Student: The target is a Cro/CI family transcriptional regulator from Pseudomonas: MRPEEILIPQYDVRGAMGHGQVPADYNEAIRNLVIREDVLREKGVTYTSPEALAMITGWGQSMEGTINDKDPVIVDRGVNEFIGEGVYVLTWHGLLYIKRVQQKDAEHFWLISDNPKNKDLEARIEDVTIHAKVLLVWNAKKV

The starting minibinder is: SELERKIEELEEKLYQHLQALIFLRFESKDKGGNDPKIQKRIEKFQKAADETFKELAEAKAELAQ

Co-folded model of the target and the binder:
Amino acid sequence: MRPEEILIPQYDVRGAMGHGQVPADYNEAIRNLVIREDVLREKGVTYTSPEALAMITGWGQSMEGTINDKDPVIVDRGVNEFIGEGVYVLTWHGLLYIKRVQQKDAEHFWLISDNPKNKDLEARIEDVTIHAKVLLVWNAKKV
Amino acid sequence: SELERKIEELEEKLYQHLQALIFLRFESKDKGGNDPKIQKRIEKFQKAADETFKELAEAKAELAQ
């Protein structure tokens, strides 16, 4: 692997839905994406380390307009705390979400659904665990 | 339809459980794979995903009728 290339494992749980049960290997990368670091920099993307990057499949309606259902996204697993407004992978009250996070005040976040049909949620900072920051979303369109 | 909406909701719930399992297994691997609190959470989400799979399969079969 060349020094300027980054290997990003891709995880896609959609395949598990066709088997009628959760397969034991659902957390194995289905492929690796190799991308040049300068392509990420050209798009203005920074990350904590190349090894922290993963590609996952977006889900649900709450982020529609930014992340459509089943869009591929690249996340930085090295971001495990709030570092400013952005889109994060987080756990709140035992469930995992992708949400835009803003700090409301010293003790609260706004968990924002970019879909205007959804309501924003107020969460105590202590109740939120940040797992990763979303860096890129691929919105595919047929032309 | 009511049934098609139920299927969409179940698919979203299933994705949420499966994605949570991915991040829990990352956390488990980072801690050497031996943290019993993480393993208990993995088992909980695994069971929830299995139940959701069954419910989804039943709803899809009903829709096909």

What is the site like?

Tutor: The target offers strand residues such as Ile56, Val89, Leu96 and His131, helical Val13 and Met17, and loops carrying Tyr11, Val22, Tyr26, Trp59 and Arg77. Every structure and binding effect here comes from computation, not experiment. The starting binder has no dependable placement on the target.

Student: Does the F23L+F45Y+L56Y mutant bind less well than the start?

Tutor: Yes, less well, the prediction says. Neither design docks reliably, so contacts cannot explain why.

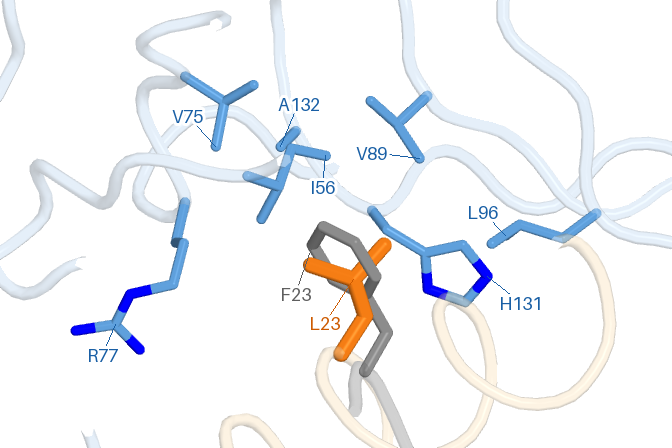
F23L near target Val89, Leu96 and His131, with the old side chain gray, the new one orange and target residues blue. The close-ups each come from a single predicted structure, whose polar contacts are dashed; only those that persist from model to model count as bonds in the text.

Student: Tell me plainly whether Q16D+L18N+I22L helps or harms binding.

Tutor: Harms, as predicted. Binder helix 1 gains a negative charge and trades a leucine for polar asparagine, but the pose remains too uncertain to assign blame.

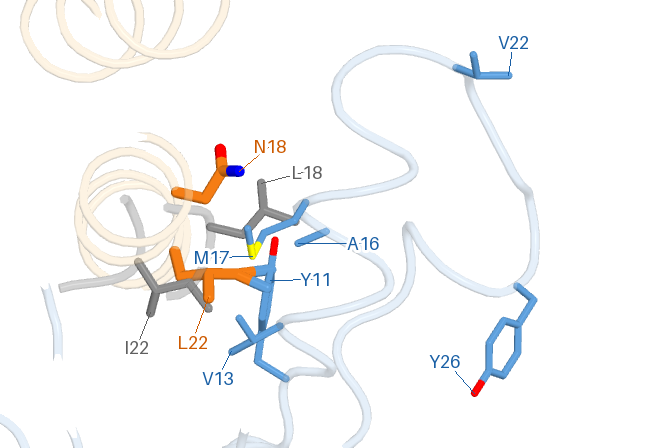
I22L and L18N beside target Tyr11, Met17 and Tyr26.

Student: Is binding impaired by A20P+F45W+F53L?

Tutor: Yes, predicted binding is impaired. Proline may disturb binder helix 1, though there is again no trustworthy pose.

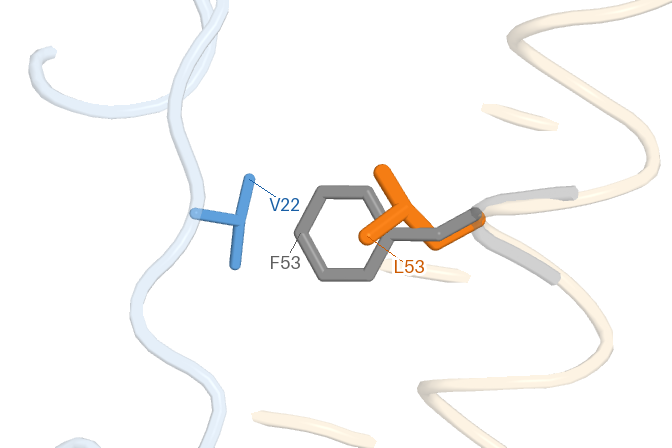
F53L near target Val22, with the old binder laid onto the new pose.

Student: How does F45L+Q46M+A49Y look for binding?

Tutor: Unremarkable, with predicted binding about unchanged. A pose does emerge: on binder helix 2, Met46 meets target Val22 and Tyr26, and Tyr49 hydrogen-bonds to the backbone of target Ala16 and His19. The start remains the current lead.

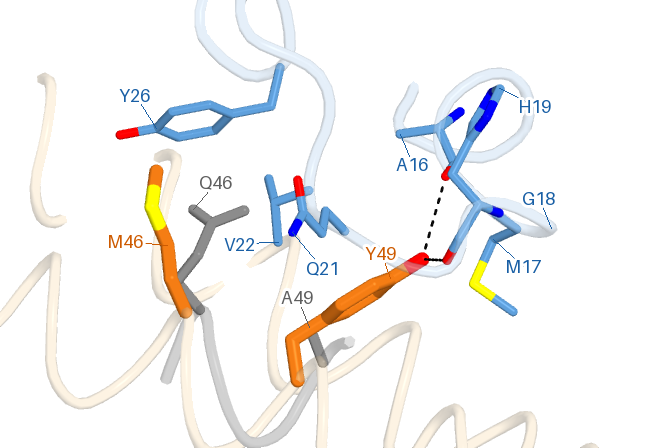
A49Y and Q46M with target Ala16, His19, Val22 and Tyr26.

Student: Does the Q19L mutant bind less well than the current lead?

Tutor: No, it is predicted to bind better, and becomes the current lead. The binder now settles, with Leu19 on helix 1 against target Val13, Leu96 and Ile98. That greasy patch probably welcomes leucine, whereas burying glutamine would leave its amide short of hydrogen bonds.

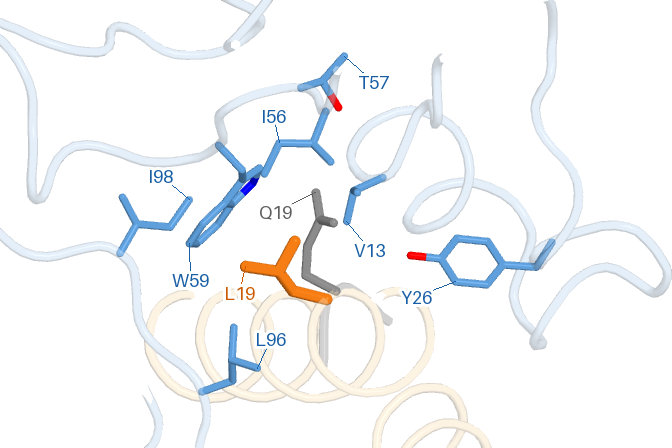
Q19L among target Val13, Leu96 and Ile98.

Student: Does L19K+A20V help or harm?

Tutor: It harms predicted binding greatly, and the pose dissolves. Lysine likely brings charge into that greasy patch, though valine could also crowd target Leu96, which binder Ala20 touches in the current lead.

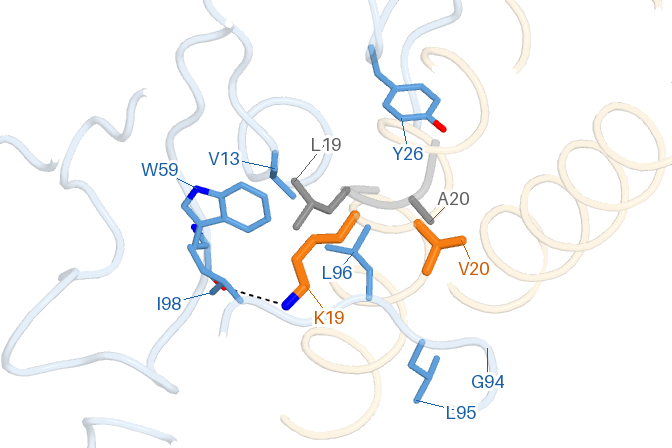
L19K and A20V near target Val13, Leu96 and Ile98.

Student: Is binding impaired by Q16R+L24F?

Tutor: No, it is preserved in the model. Binder Gln16 rests against target Leu95 and Tyr97; arginine keeps Tyr97 and hydrogen-bonds to the target's Leu96 backbone. Binder Phe24 newly reaches target Thr91 and His131, but binder Tyr15 and Leu18 lose contacts, perhaps offsetting the gains. Neither replacement is kept.

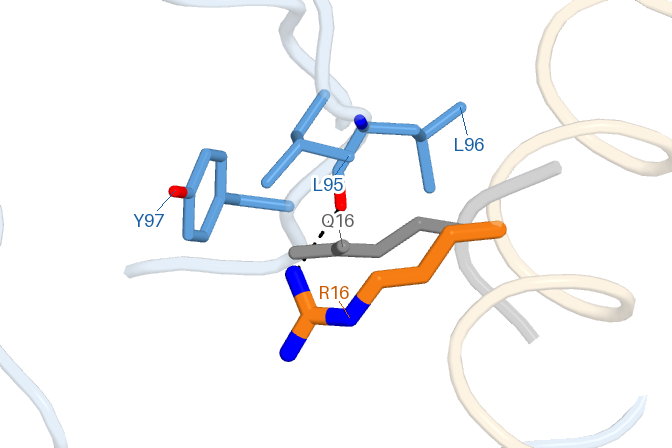
Q16R beside target Leu95, Leu96 and Tyr97.

Student: How does I22F+K29E+Q46R look?

Tutor: Poor; computed binding deteriorates. Binder Phe22 adds target Val13 to isoleucine's partners, Tyr11 and Tyr26. Binder position 29 stays off the target, and 46 stays on target Val22. Binder Leu19 and Phe26 shed some packing, but no single replacement can be blamed.

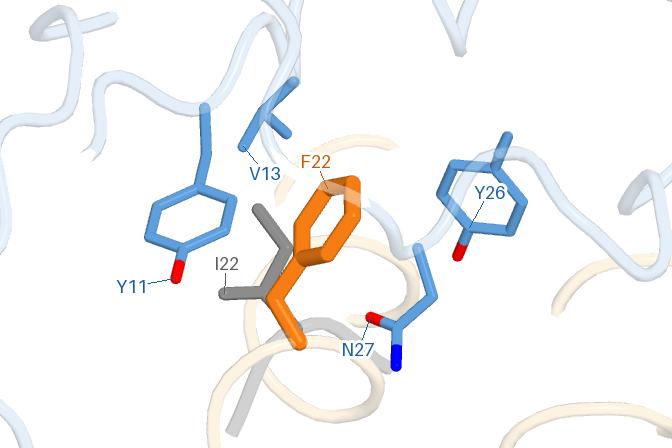
I22F with target Tyr11, Val13 and Tyr26.

Student: Does the E11Q+L18F+R25N mutant bind less well than the current lead?

Tutor: No, about as well by prediction, so the lead stands. Binder position 11 still touches target Trp59, Phe18 spreads onto target Val13, Val22 and Pro23, and Asn25 hydrogen-bonds to target Tyr26 and Asn27. Leucine's backbone hydrogen bond with target Tyr26 disappears, however.

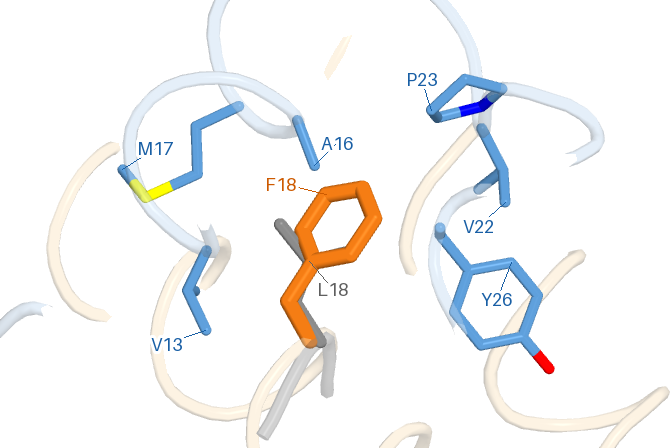
L18F amid target Met17, Val22, Pro23 and Tyr26.

Student: Tell me plainly whether L18F alone helps or harms.

Tutor: Harms, in the model. The ring gains target Val13 and Val22 but loses Tyr26, and binder Phe53 leaves target Met17, Gln21 and Val22. The extra bulk may displace helix 2, a cost the previous mutant's other replacements perhaps offset.

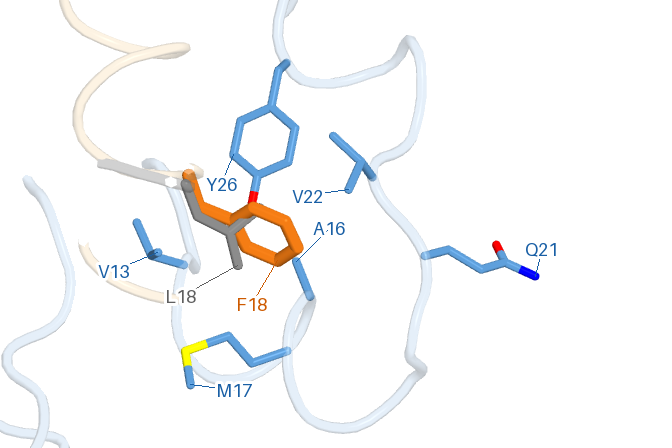
L18F near target Val13, Met17, Val22 and Tyr26.

Student: Is binding impaired by L14W?

Tutor: Yes, it is expected to suffer. Tryptophan touches target Met17 just as leucine does, while binder Leu18, a helical turn away, loses target Ala16, Met17 and its hydrogen bond with Tyr26. The large ring seems to unsettle its neighbour.

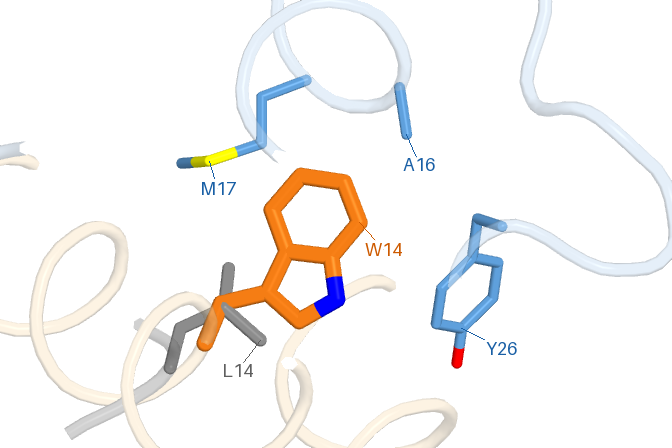
L14W beside target Ala16, Met17 and Tyr26.

Student: How does F26A look for binding?

Tutor: Poor; predicted binding falls. Binder Phe26 spans target Tyr11, Ala54 and Arg77, while alanine reaches only Arg77. A methyl group presumably cannot replace the ring's broad packing surface.

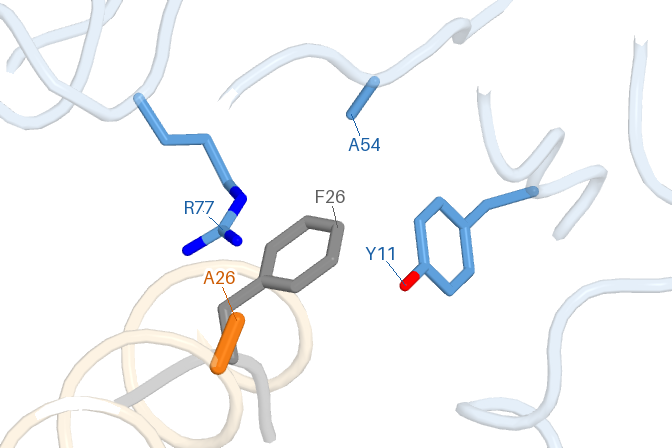
F26A with target Tyr11, Ala54 and Arg77.

Student: Does the Y15V mutant bind less well than the current lead?

Tutor: Yes, less well, as computed. Binder Tyr15 lies against target Val13, Met17, Gly58 and Trp59 and hydrogen-bonds to the target's Thr57 backbone. Valine retains only Val13 and Trp59, suggesting that both reach and hydroxyl matter.

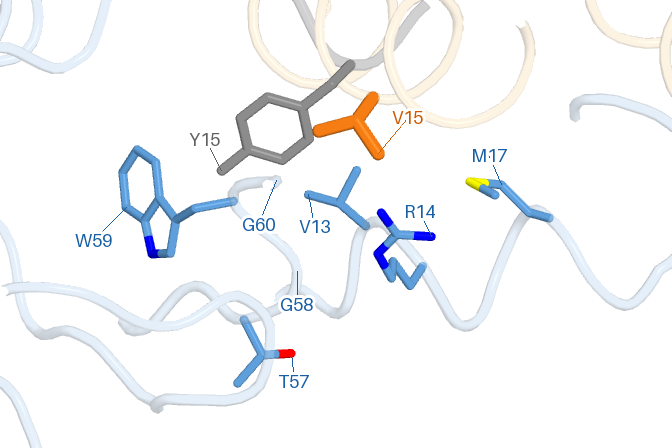
Y15V among target Val13, Met17, Thr57 and Trp59.

Student: Does F26W help or harm?

Tutor: It harms modelled binding. Tryptophan keeps phenylalanine's partners and adds a hydrogen bond to target Tyr11, yet binder Leu18 loses its bond with target Tyr26. Alanine loses that bond too, so phenylalanine's size may seat the helix best.

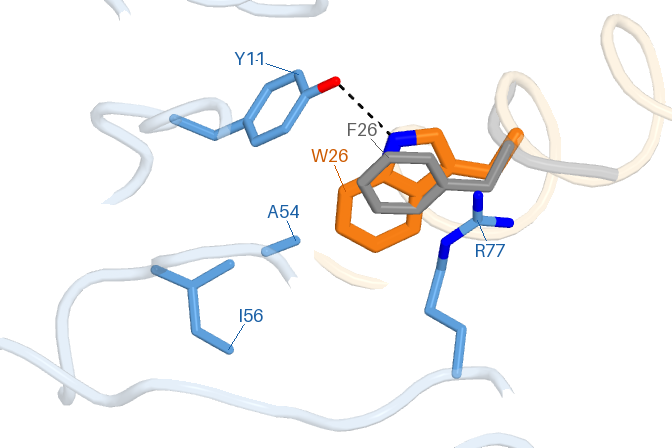
F26W beside target Tyr11, Ala54 and Arg77.

Student: Is binding impaired by E12L+L19K+F23D?

Tutor: Yes, severely in the prediction, and no reliable pose survives. Binder Phe23 normally nestles against target Arg77, Val89, Leu96, His131 and Ala132. Charges there and at binder position 19 would probably be costly to bury, though their effects are not separated.

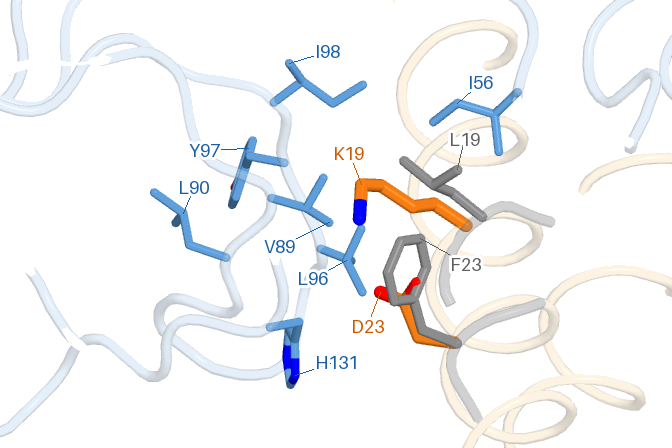
F23D and L19K near target Val89, Leu96 and Ile98, with the mutant laid onto the earlier design's pose.

Student: How does L14M look?

Tutor: Poor; computed binding declines. Methionine keeps target Met17 and adds Val22, but binder Leu18 again loses target Ala16 and the Tyr26 hydrogen bond. Like tryptophan, the longer side chain may disturb a fit that suits leucine.

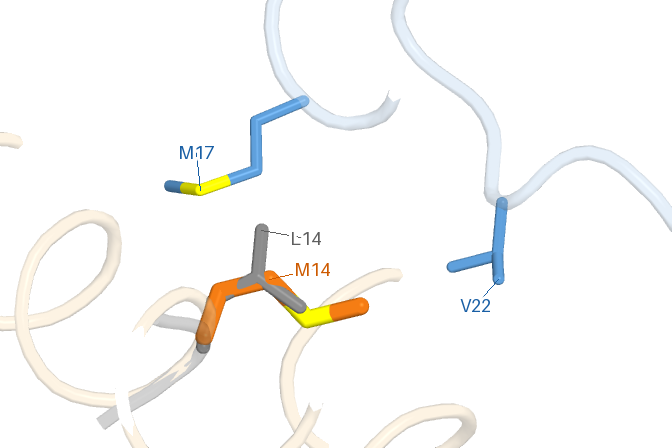
L14M with target Met17 and Val22.

Student: Does the E12L mutant bind less well than the current lead?

Tutor: No, about as well in the model, and it is not kept. Either side chain leans on target Trp59, so E12L alone seems unlikely to explain the earlier collapse. Binder Leu18 loses its hydrogen bond here too, so that loss does not always predict harm.

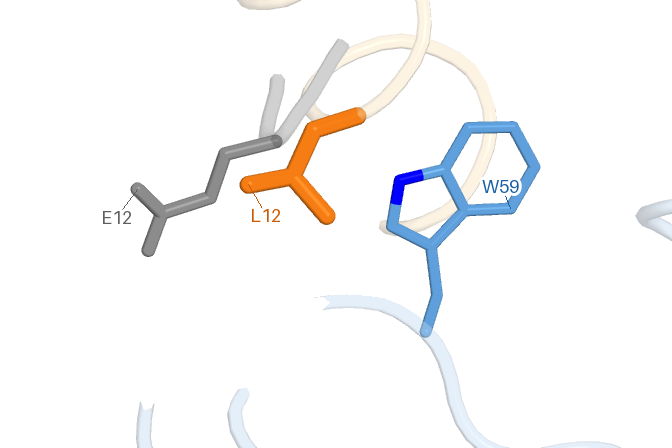
E12L against target Trp59.

Student: Tell me plainly whether Q16R+I22F helps or harms.

Tutor: Helps, and greatly, by prediction; this becomes the current lead. Binder Arg16 trades target Tyr97 for Trp59 and Leu96, keeps Leu95, and hydrogen-bonds to the Leu96 backbone. Binder Phe22 adds target Val13 to Tyr11 and Tyr26. Arginine's long arm plausibly suits the exposed strand backbone, and the ring suits the tyrosines. Neither gives a gain in its earlier combination, and neither appears alone, so credit goes to the pair.

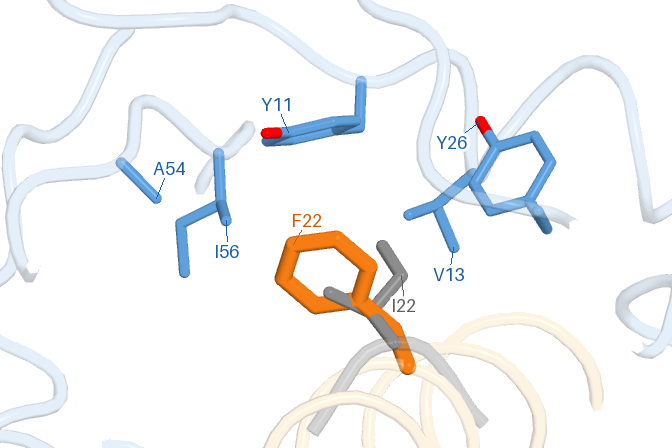
I22F among target Tyr11, Val13, Tyr26 and Ile56.

Student: Is binding impaired by K29E+Q46R+A57Q?

Tutor: Not at all; predicted binding is enhanced, and all three are kept. Binder Arg46 rests on target Val22, which glutamine only grazes. Binder Gln57 brushes target Gly20, Glu29 stays clear, and Glu11 picks up target Trp59. These small shifts hardly explain the gain. K29E and Q46R also belong to an earlier losing mutant, so context appears to matter.

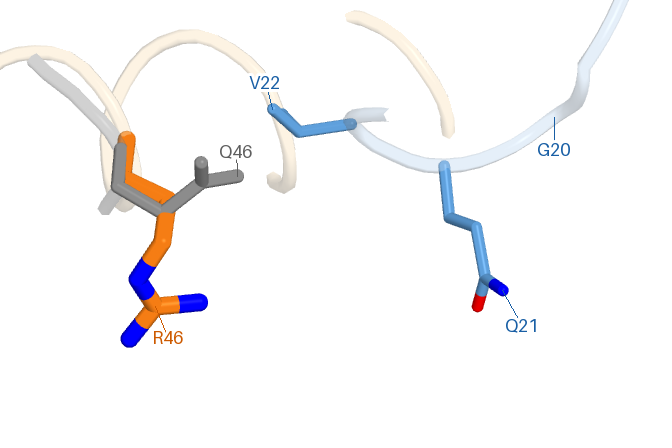
Q46R near target Gly20, Gln21 and Val22.

Student: Which design is best overall?

Tutor: That last mutant, Q16R+Q19L+I22F+K29E+Q46R+A57Q relative to the start. It has a confidently modelled interface and far better predicted binding: SELERKIEELEEKLYRHLLALFFLRFESEDKGGNDPKIQKRIEKFRKAADETFKELQEAKAELAQ

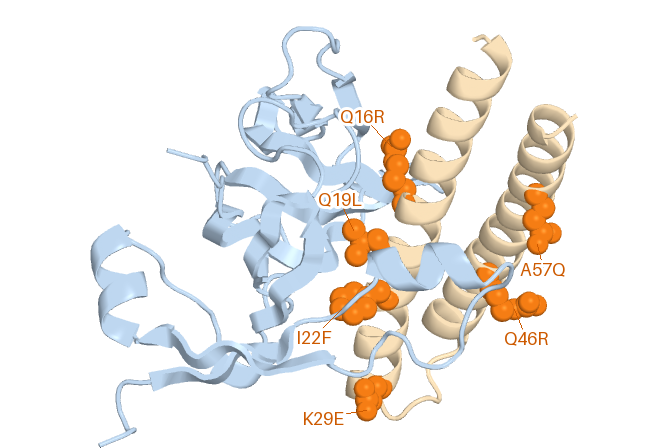
The final complex, with the target pale blue, the binder pale orange and side chains that differ from the start as orange spheres.

Student: What does this target want from a binder?

Tutor: The predictions favor a helix with a largely nonpolar face. Binder Leu19, against target Val13, Ile56 and Leu96, has the clearest support. Around it, they favor tyrosine at 15 for the target's Thr57 backbone, leucines at 14 and 18 by target Met17, phenylalanine at 26 by target Tyr11, and Arg16 paired with Phe22.

In the final model, binder Phe23 also covers target Val89 and His131, Phe53 lies on target Met17 and Val22, and Asp30 forms a salt bridge with target Arg77, though none is tested alone.

The predictions argue against charge at binder positions 19 and 23, shrinking 15 or 26, and enlarging 14, 18 or 26 on their own, even when the larger side chain adds a contact.